# Replacements at the RelE Interface of an Antibody Fv

The target was the bacterial addiction module toxin RelE, a small protein that cuts messenger RNA on the ribosome. The binder was an antibody Fv, with heavy-chain residues marked H: and light-chain residues L:, each numbered sequentially along the chain shown. Structures and binding outcomes alike came from computation and were never measured, so they are best read as reasoned estimates.

Target sequence: MRIVNRQITDQAKRKYTDCKKSINCWITECEKVIWNTTQDIKNKYRTASFLHNNIVIFNIKGNTYRLVIKVAYKNKTVYIIWFGTHEDYQKKDWEKADKGATDE

Starting binder: VH: EVQLQQSGPGLVKPSQTLSLTCAISGDSISKLFRYWNWIRQSPSRGLEWLGRTYYNIGWINDYAVSVKSRITINPDTSKNQFSLQLNSVTPEDTAVYYCARDYFSLDSDELSYALAVWGQGTMVTVSS VL: QAVVTQPASVSGSPGQSITISCTGTSSDARDFAFVSWYQQHPGKAPKLIIYEDSKRPSGISYRFSGSKSGNTASLTISGLQAEDEANYYCSSFFEYYSFGGGTKVTVL

Co-folded model of the target and the binder:
Amino acid sequence: MRIVNRQITDQAKRKYTDCKKSINCWITECEKVIWNTTQDIKNKYRTASFLHNNIVIFNIKGNTYRLVIKVAYKNKTVYIIWFGTHEDYQKKDWEKADKGATDE
Amino acid sequence: EVQLQQSGPGLVKPSQTLSLTCAISGDSISKLFRYWNWIRQSPSRGLEWLGRTYYNIGWINDYAVSVKSRITINPDTSKNQFSLQLNSVTPEDTAVYYCARDYFSLDSDELSYALAVWGQGTMVTVSS
Amino acid sequence: QAVVTQPASVSGSPGQSITISCTGTSSDARDFAFVSWYQQHPGKAPKLIIYEDSKRPSGISYRFSGSKSGNTASLTISGLQAEDEANYYCSSFFEYYSFGGGTKVTVL
Repeated sequence: MRIVNRQITDQAKRKYTDCKKSINCWITECEKVIWNTTQDIKNKYRTASFLHNNIVIFNIKGNTYRLVIKVAYKNKTVYIIWFGTHEDYQKKDWEKADKGATDE
Repeated sequence: EVQLQQSGPGLVKPSQTLSLTCAISGDSISKLFRYWNWIRQSPSRGLEWLGRTYYNIGWINDYAVSVKSRITINPDTSKNQFSLQLNSVTPEDTAVYYCARDYFSLDSDELSYALAVWGQGTMVTVSS
Repeated sequence: QAVVTQPASVSGSPGQSITISCTGTSSDARDFAFVSWYQQHPGKAPKLIIYEDSKRPSGISYRFSGSKSGNTASLTISGLQAEDEANYYCSSFFEYYSFGGGTKVTVL
């Protein structure tokens, strides 16, 4: 997949130095593959949450951080939307998004 | 409802700095998934995106390559506003300037990467 | 930087359907994403009518439909009415917004 809005993950690596390796690992894996469906993501990222409008939420460094993306499957592109701690994720304006993340 | 109200001078001399302000009501500039854009429109160039500011894990600015060396967009959280500064203007910078918000919702039919809310526009003429 | 192209003008009679094309010209087809359409009447700000290739915001008539295939997007206006006479702009988003040059729709 092609990755867009990397400024967000670049800032995340600077602010949360303990997630740098996990973020770089996710970026490397994402760039090596093409996702055609949600199942392709689920096969690799079992704890990922899937929401409306092709939104996917990943757990980064175990349960410590959340990465939120939008997937454009036809364009083989991932748009990074947000990165933060699990705690910050739960405190944000996610009133409808939390269903997928909290079922696990 | 979200409204964007623009202010700033409509006449700027060449080589000076164009400065505009966009005031936000019905929303907060520092909330996630709000992207605060400046766009301009001229007969010769049509609609042209200039850049945006937004809050995520910190303030992030993205600028169009064509103006990157001259543009600054600043958020003002205390006034719930964001500004445009364009340095060293020429008559080719004459345009109607718009501020606009795109908004992203995870689980609603809210818009994503589309400019749904626009300011009223400010005609800026660059001339001697 | 991605360039998006549109025809300069399209005309139709009341009640007809018209289609406006929008083509991404970047060497990477992935740069043509999240296509939106805007209607602009003289002296007014652009109004969003289609987003994410084919979705309509609340309050937009079903007469407006959008589609996308590869590097080409289309806006179709069915049941053409006098108030549809305006300029129409397509846009895409890939790190930045790219706008087409606009299409003037004339209702005959």

In the starting model, the heavy chain covered a largely nonpolar strand region of the target. H:Phe33 lay against target Ile81 and Trp94, H:Tyr54 against Ile8, and H:Phe104 against Ile55, Lys70 and Ile81. H:Asn56 touched Ile8 and Trp82 and hydrogen-bonded to the backbone of Ile81. On the light chain, L:Asp28 and L:Asp31 formed salt bridges with target Arg2. Each design below was compared with the template, meaning the best design up to that point.

## L:Arg30 to Gly with L:Ala33 to Asp

Both replacements lay in CDR-L1. The double variant's affinity was predicted to stay level with the template's, and the template was kept. L:Arg30 had packed on target Arg2 and Asn75 despite sharing Arg2's positive charge; L:Gly30 only grazed Arg2. L:Asp33, like alanine before it, made slight contact with Asn75 and Tyr79. Relief from like charge may have offset the lost packing.

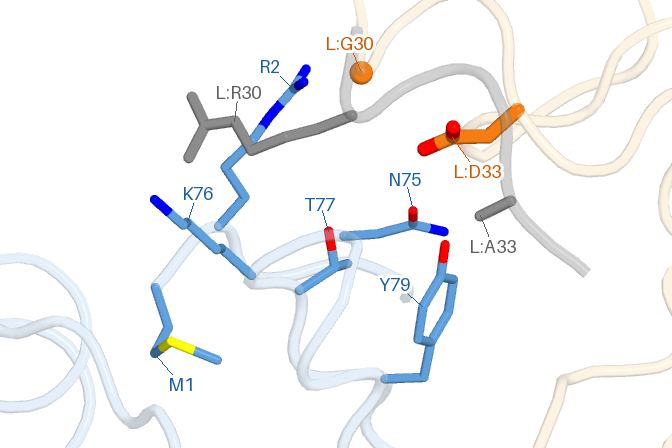
Close-up of L:Arg30 to Gly and L:Ala33 to Asp near target Arg2, Asn75 and Tyr79, with the old side chains gray, the new ones orange and the target's residues blue. Dashes in these pictures mark polar contacts in a single prediction; only those that persist from model to model count as bonds in the text.

## H:Phe33 to Ile with H:Tyr54 to Ile

These replacements, in CDR-H1 and CDR-H2, were predicted to leave the binder's hold on the target looser than the template's, and the template was kept. H:Ile33 still packed on target Ile81 but lost Trp94, while H:Ile54 gave up Ile8 and only brushed Gln7. The binder also shifted on the target. Isoleucine offers less flat surface than an aromatic ring, which may explain the lost contacts.

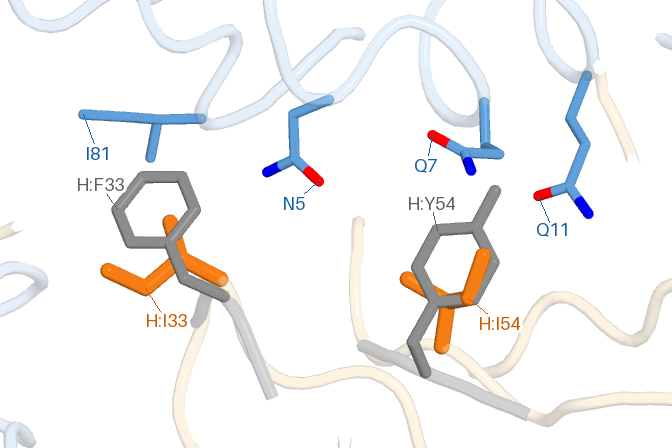
Close-up of H:Phe33 to Ile and H:Tyr54 to Ile near target Asn5, Gln7, Gln11 and Ile81, with the old binder laid onto the new pose.

## H:Gly58 to His with L:Phe34 to Arg

What this pair, in CDR-H2 and CDR-L1, produced was, by prediction, unaltered binding, and the template was kept. H:His58 packed on target Gln11 and formed a backbone hydrogen bond to it, where glycine had made only slight contact. L:Arg34, however, lost the packing of L:Phe34 on Tyr79. The gain and loss may have cancelled, although the binder's placement also moved.

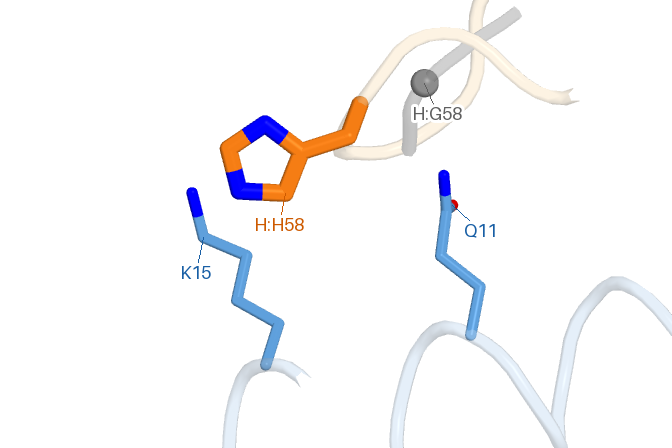
Close-up of H:Gly58 to His near target Gln11 and Lys15.

## H:Lys31 to His, H:Asn56 to Ile and H:Phe104 to Leu

The takeaway for this trio, spread over the three heavy-chain CDRs, was a predicted deterioration in binding; the template was kept. Residue H:31 had no steady contact before or after. H:Ile56 lost the hydrogen bond to target Ile81 and most of the packing on Ile8 and Trp82. H:Leu104 kept Lys70 and added Tyr79 but left Ile55 and Ile81. The nonpolar side chain at H:56 could not replace asparagine's hydrogen bond, a likely contributor.

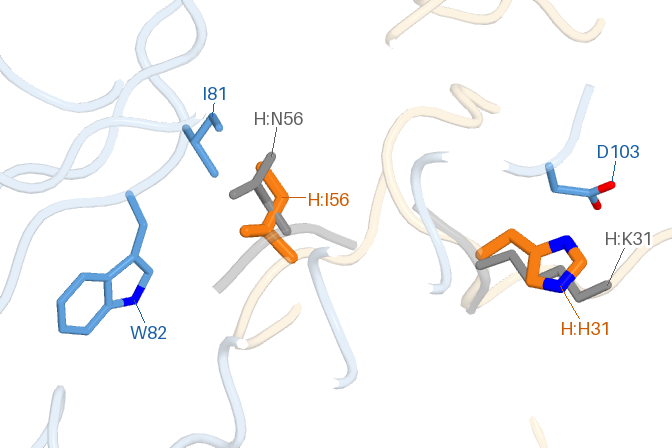
Close-up of H:Asn56 to Ile and H:Lys31 to His near target Ile81, Trp82 and Asp103, with the old binder laid onto the new pose.

## H:Phe33 to Leu with H:Ile57 to Phe

Swapping in this pair, in CDR-H1 and CDR-H2, was predicted to leave a far weaker binder of the target, and the template was kept. H:Leu33 scarcely met target Ile81 and lost Trp94. H:Ile57 had packed on Gln11, Ala12 and Phe83; H:Phe57 lost all three, merely skimming Lys15, Trp82 and Trp94. The bulkier ring may not have fitted isoleucine's place.

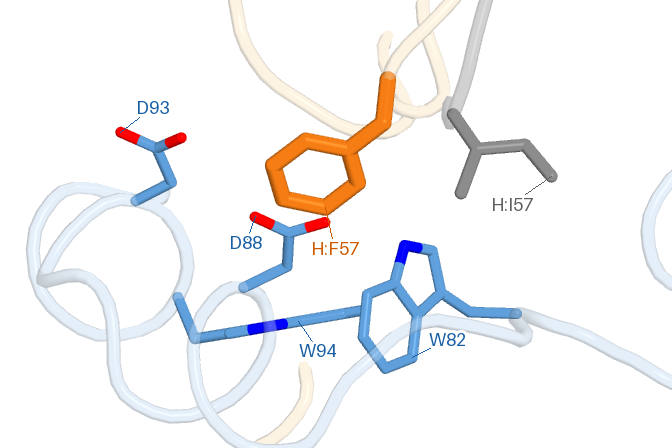
Close-up of H:Ile57 to Phe near target Trp82, Asp88, Asp93 and Trp94, with the old binder laid onto the new pose.

## H:Asp107 to Ser with H:Asp109 to Pro

The affinity of this CDR-H3 variant was predicted to rise above the template's, and it became the new template. H:Asp107 had little contact with target Ala97, whereas H:Ser107 packed on Asp98 and hydrogen-bonded to it through both side chain and backbone. H:Pro109 came only lightly against Asn53. Removing a negative charge near Asp98 probably helped, though the two replacements were not separated.

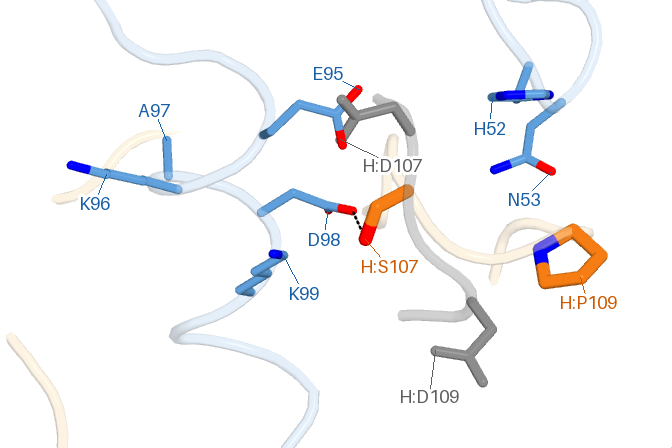
Close-up of H:Asp107 to Ser and H:Asp109 to Pro near target Asn53, Lys96, Ala97 and Asp98.

## L:Ala33 to Asn with L:Tyr96 to Asn

These light-chain replacements, in CDR-L1 and CDR-L3, were predicted to leave the hold on the target as it was, and the template was kept. L:Asn33 gained hydrogen bonds to target Asn75 and Tyr79, and packed on Asn75. Residue L:96 had no steady contact in either form. The contacts do not explain why the added bonds brought no predicted gain.

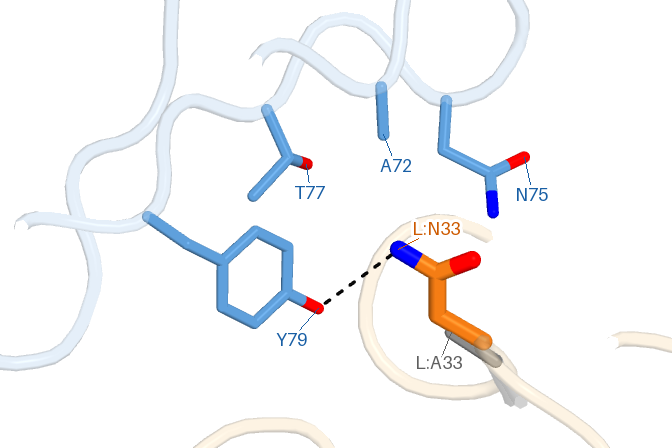
Close-up of L:Ala33 to Asn near target Ala72, Asn75, Thr77 and Tyr79.

## H:Asn56 to Asp with H:Leu111 to Ala

What this pair, in CDR-H2 and CDR-H3, produced was much weaker predicted binding, and the template was kept. H:Asn56 had packed on target Trp82 and hydrogen-bonded to the backbone of Phe83; H:Leu111 had no steady contact. The model could not place the new binder reliably, so its contacts cannot be compared. A negative charge may suit H:56 less well than a neutral amide.

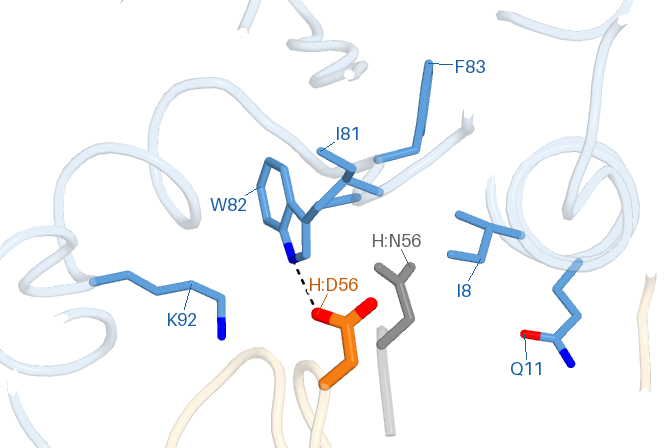
Close-up of H:Asn56 to Asp near target Ile8, Gln11, Ile81, Trp82 and Phe83.

## H:Arg52 to Tyr, H:Ser107 to Pro and L:Asp28 to Val

For this trio, in CDR-H2, CDR-H3 and CDR-L1, the takeaway was a large predicted loss of binding, and the template was kept. H:Tyr52 lost the hydrogen bond to target Asn5, H:Pro107 lost those to Asp98, and L:Val28 lost the salt bridge with Arg2. The binder also shifted. Less polar side chains could not restore these interactions, but their separate costs remain unknown.

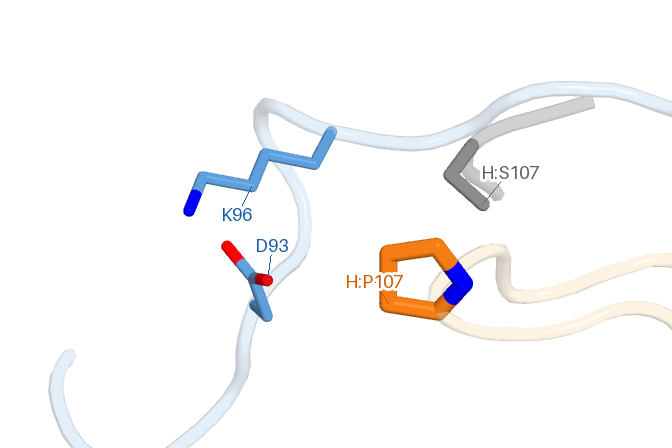
Close-up of H:Ser107 to Pro near target Asp93 and Lys96, with the old binder laid onto the new pose.

## H:Arg34 to His, H:Tyr54 to Phe and H:Phe104 to Ile

Swapping in these three, one in each heavy-chain CDR, was predicted to leave a stronger binder of the target, and the design became the template. H:His34 largely gave up the packing on target Ala101. H:Phe54 stayed on Ile8, and H:Ile104 kept Ile81 while releasing Ile55 and Lys70. Elsewhere, H:Tyr35 gained a hydrogen bond to Asn5. Phenylalanine probably suited nonpolar Ile8 without needing tyrosine's hydroxyl.

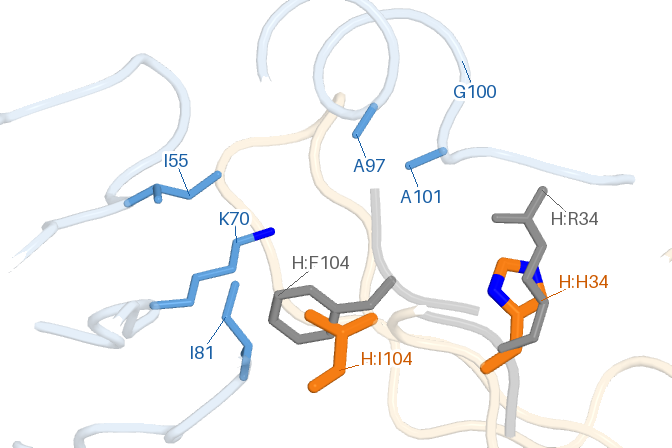
Close-up of H:Phe104 to Ile and H:Arg34 to His near target Ile55, Lys70, Ile81 and Ala101.

## H:Tyr113 to Thr with L:Ala33 to Asn

The affinity of this variant, changed in CDR-H3 and CDR-L1, was predicted to rise above the template's, and it was carried forward. H:Thr113 still packed on target Tyr79, despite its smaller size. L:Asn33 packed on Asn75 and hydrogen-bonded to it, where alanine had no steady contact. H:Leu111 and L:Phe34 also gained packing on Ala72. The polar match at Asn75 may have contributed.

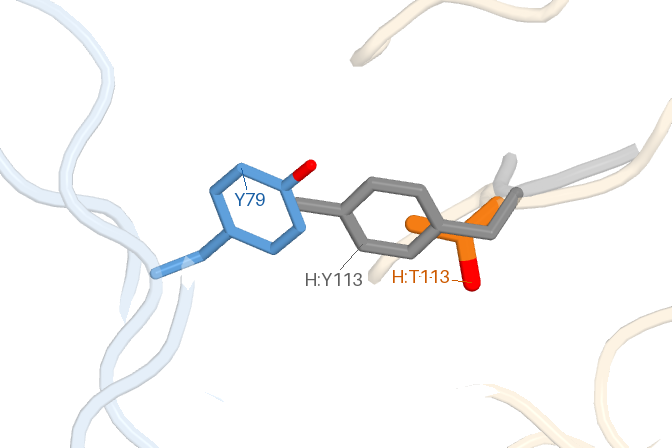
Close-up of H:Tyr113 to Thr near target Tyr79.

## H:Glu110 to Asn, L:Asp31 to Arg and L:Tyr96 to Asn

These replacements, in CDR-H3, CDR-L1 and CDR-L3, were predicted to leave the binder's hold as firm as the template's, and the template was kept. H:Asn110 preserved the backbone hydrogen bond to target Lys70, and L:96 again lacked steady contact. L:Arg31 lost the salt bridge with Arg2, as expected between like charges, and L:Asp28 lost its own. The contacts do not show what compensated.

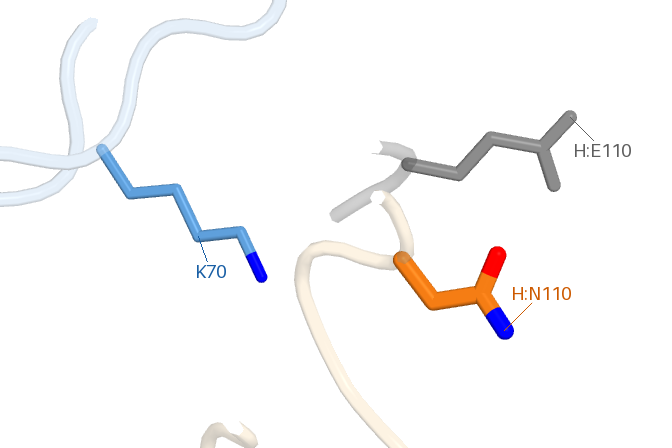
Close-up of H:Glu110 to Asn near target Lys70.

## L:Tyr51 to Asp with L:Tyr96 to Asn

What this pair, in the light-chain framework and CDR-L3, produced was tighter predicted binding, and the design became the template. Neither position had steady target contact before or after. On the heavy chain, H:Arg52 gained a hydrogen bond to target Tyr79 and H:Asn56 one to Gln11. How the distant replacements led to these changes is not evident from the contacts.

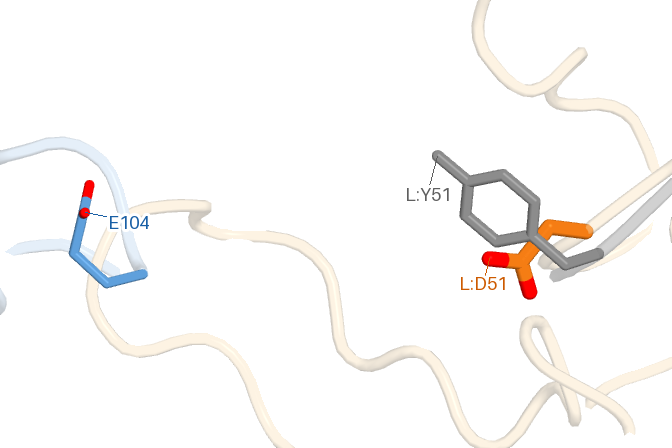
Close-up of L:Tyr51 to Asp near target Glu104.

## H:Leu32 to Ile, H:Asn56 to Lys and H:Leu106 to Met

The takeaway for this trio, again one in each heavy-chain CDR, was a large predicted deterioration in binding, and the template was kept. H:Ile32 moved from target Trp82 and Lys92 to Ala101 and Thr102. H:Lys56 kept Ile8 but lost Trp82 and the hydrogen bonds to Gln11 and Phe83. H:Met106 held its earlier contacts and added Ile81. The charged, longer lysine was probably a poor substitute for asparagine.

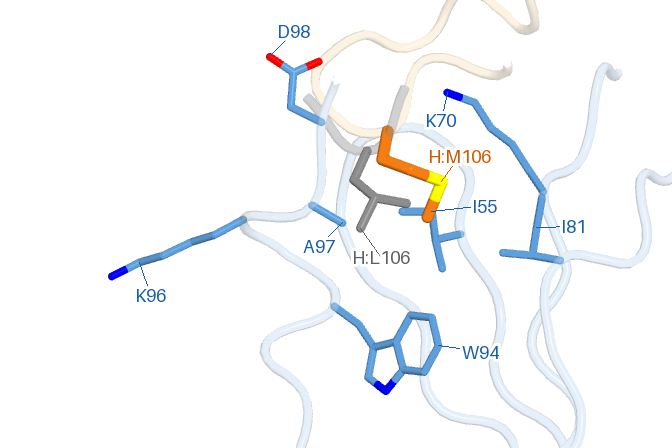
Close-up of H:Leu106 to Met near target Ile55, Ile81 and Ala97.

## H:Asn56 to Phe with H:Leu111 to Gly

Swapping in this pair, in CDR-H2 and CDR-H3, was predicted to leave a far weaker binder, and the template was kept. H:Phe56 packed on target Ile8, Trp82 and Phe83 but lost asparagine's hydrogen bonds to Gln11 and Phe83. H:Gly111 gave up most of leucine's packing on Lys70, Ala72 and Tyr79. Nonpolar contact at H:56 apparently did not make up for the missing polar ones.

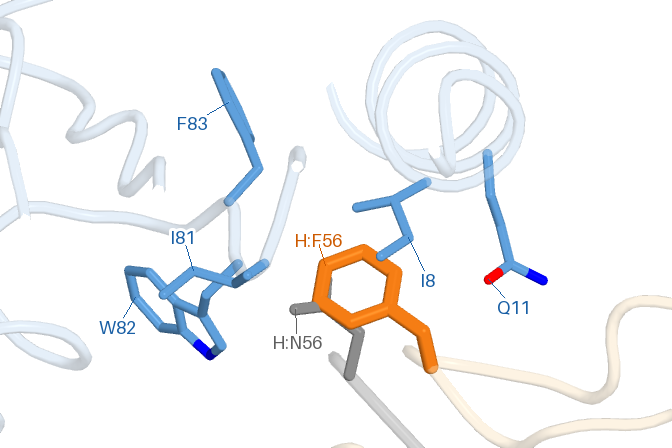
Close-up of H:Asn56 to Phe near target Ile8, Gln11, Trp82 and Phe83.

## The final design

The best design overall was the template set by L:Tyr51 to Asp with L:Tyr96 to Asn. It carried nine replacements and was predicted to bind far more strongly than the starting binder.

Final binder: VH: EVQLQQSGPGLVKPSQTLSLTCAISGDSISKLFHYWNWIRQSPSRGLEWLGRTFYNIGWINDYAVSVKSRITINPDTSKNQFSLQLNSVTPEDTAVYYCARDYISLSSPELSTALAVWGQGTMVTVSS VL: QAVVTQPASVSGSPGQSITISCTGTSSDARDFNFVSWYQQHPGKAPKLIIDEDSKRPSGISYRFSGSKSGNTASLTISGLQAEDEANYYCSSFFENYSFGGGTKVTVL

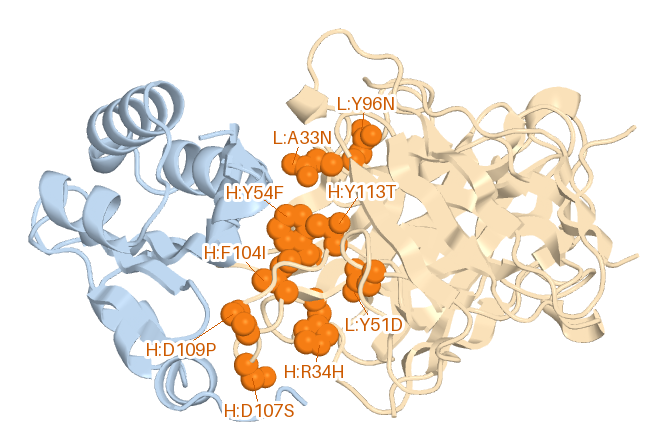
The whole final complex, with the target pale blue, the binder pale orange and the side chains that differ from the start shown as orange spheres.

## What this target wants from a binder

The predictions favored a heavy chain that combined nonpolar packing with well-placed polar groups. At H:33, phenylalanine against target Ile81 and Trp94 was preferable to isoleucine or leucine, although both were tested alongside other replacements. At H:54, an aromatic ring suited Ile8, and the hydroxyl appeared dispensable. H:104 needed no ring: isoleucine appeared in an improved design, leucine in a weaker one.

H:56 called for asparagine, which joined packing to hydrogen bonding. Isoleucine, aspartate, lysine and phenylalanine all appeared in weaker designs, though never alone. Isoleucine at H:57 and leucine at H:111 also seemed worth keeping, with the same reservation. Near Asp98, serine at H:107 was favored over aspartate or proline.

On the light chain, asparagine at L:33 suited Asn75, but its benefit was uncertain. Acidic residues at L:28 and L:31 matched Arg2's charge, yet losing those salt bridges did not always weaken predicted binding. The predictions therefore advise against burying a charge or a purely nonpolar side chain at H:56, trimming the aromatic residue at H:33, or enlarging H:57.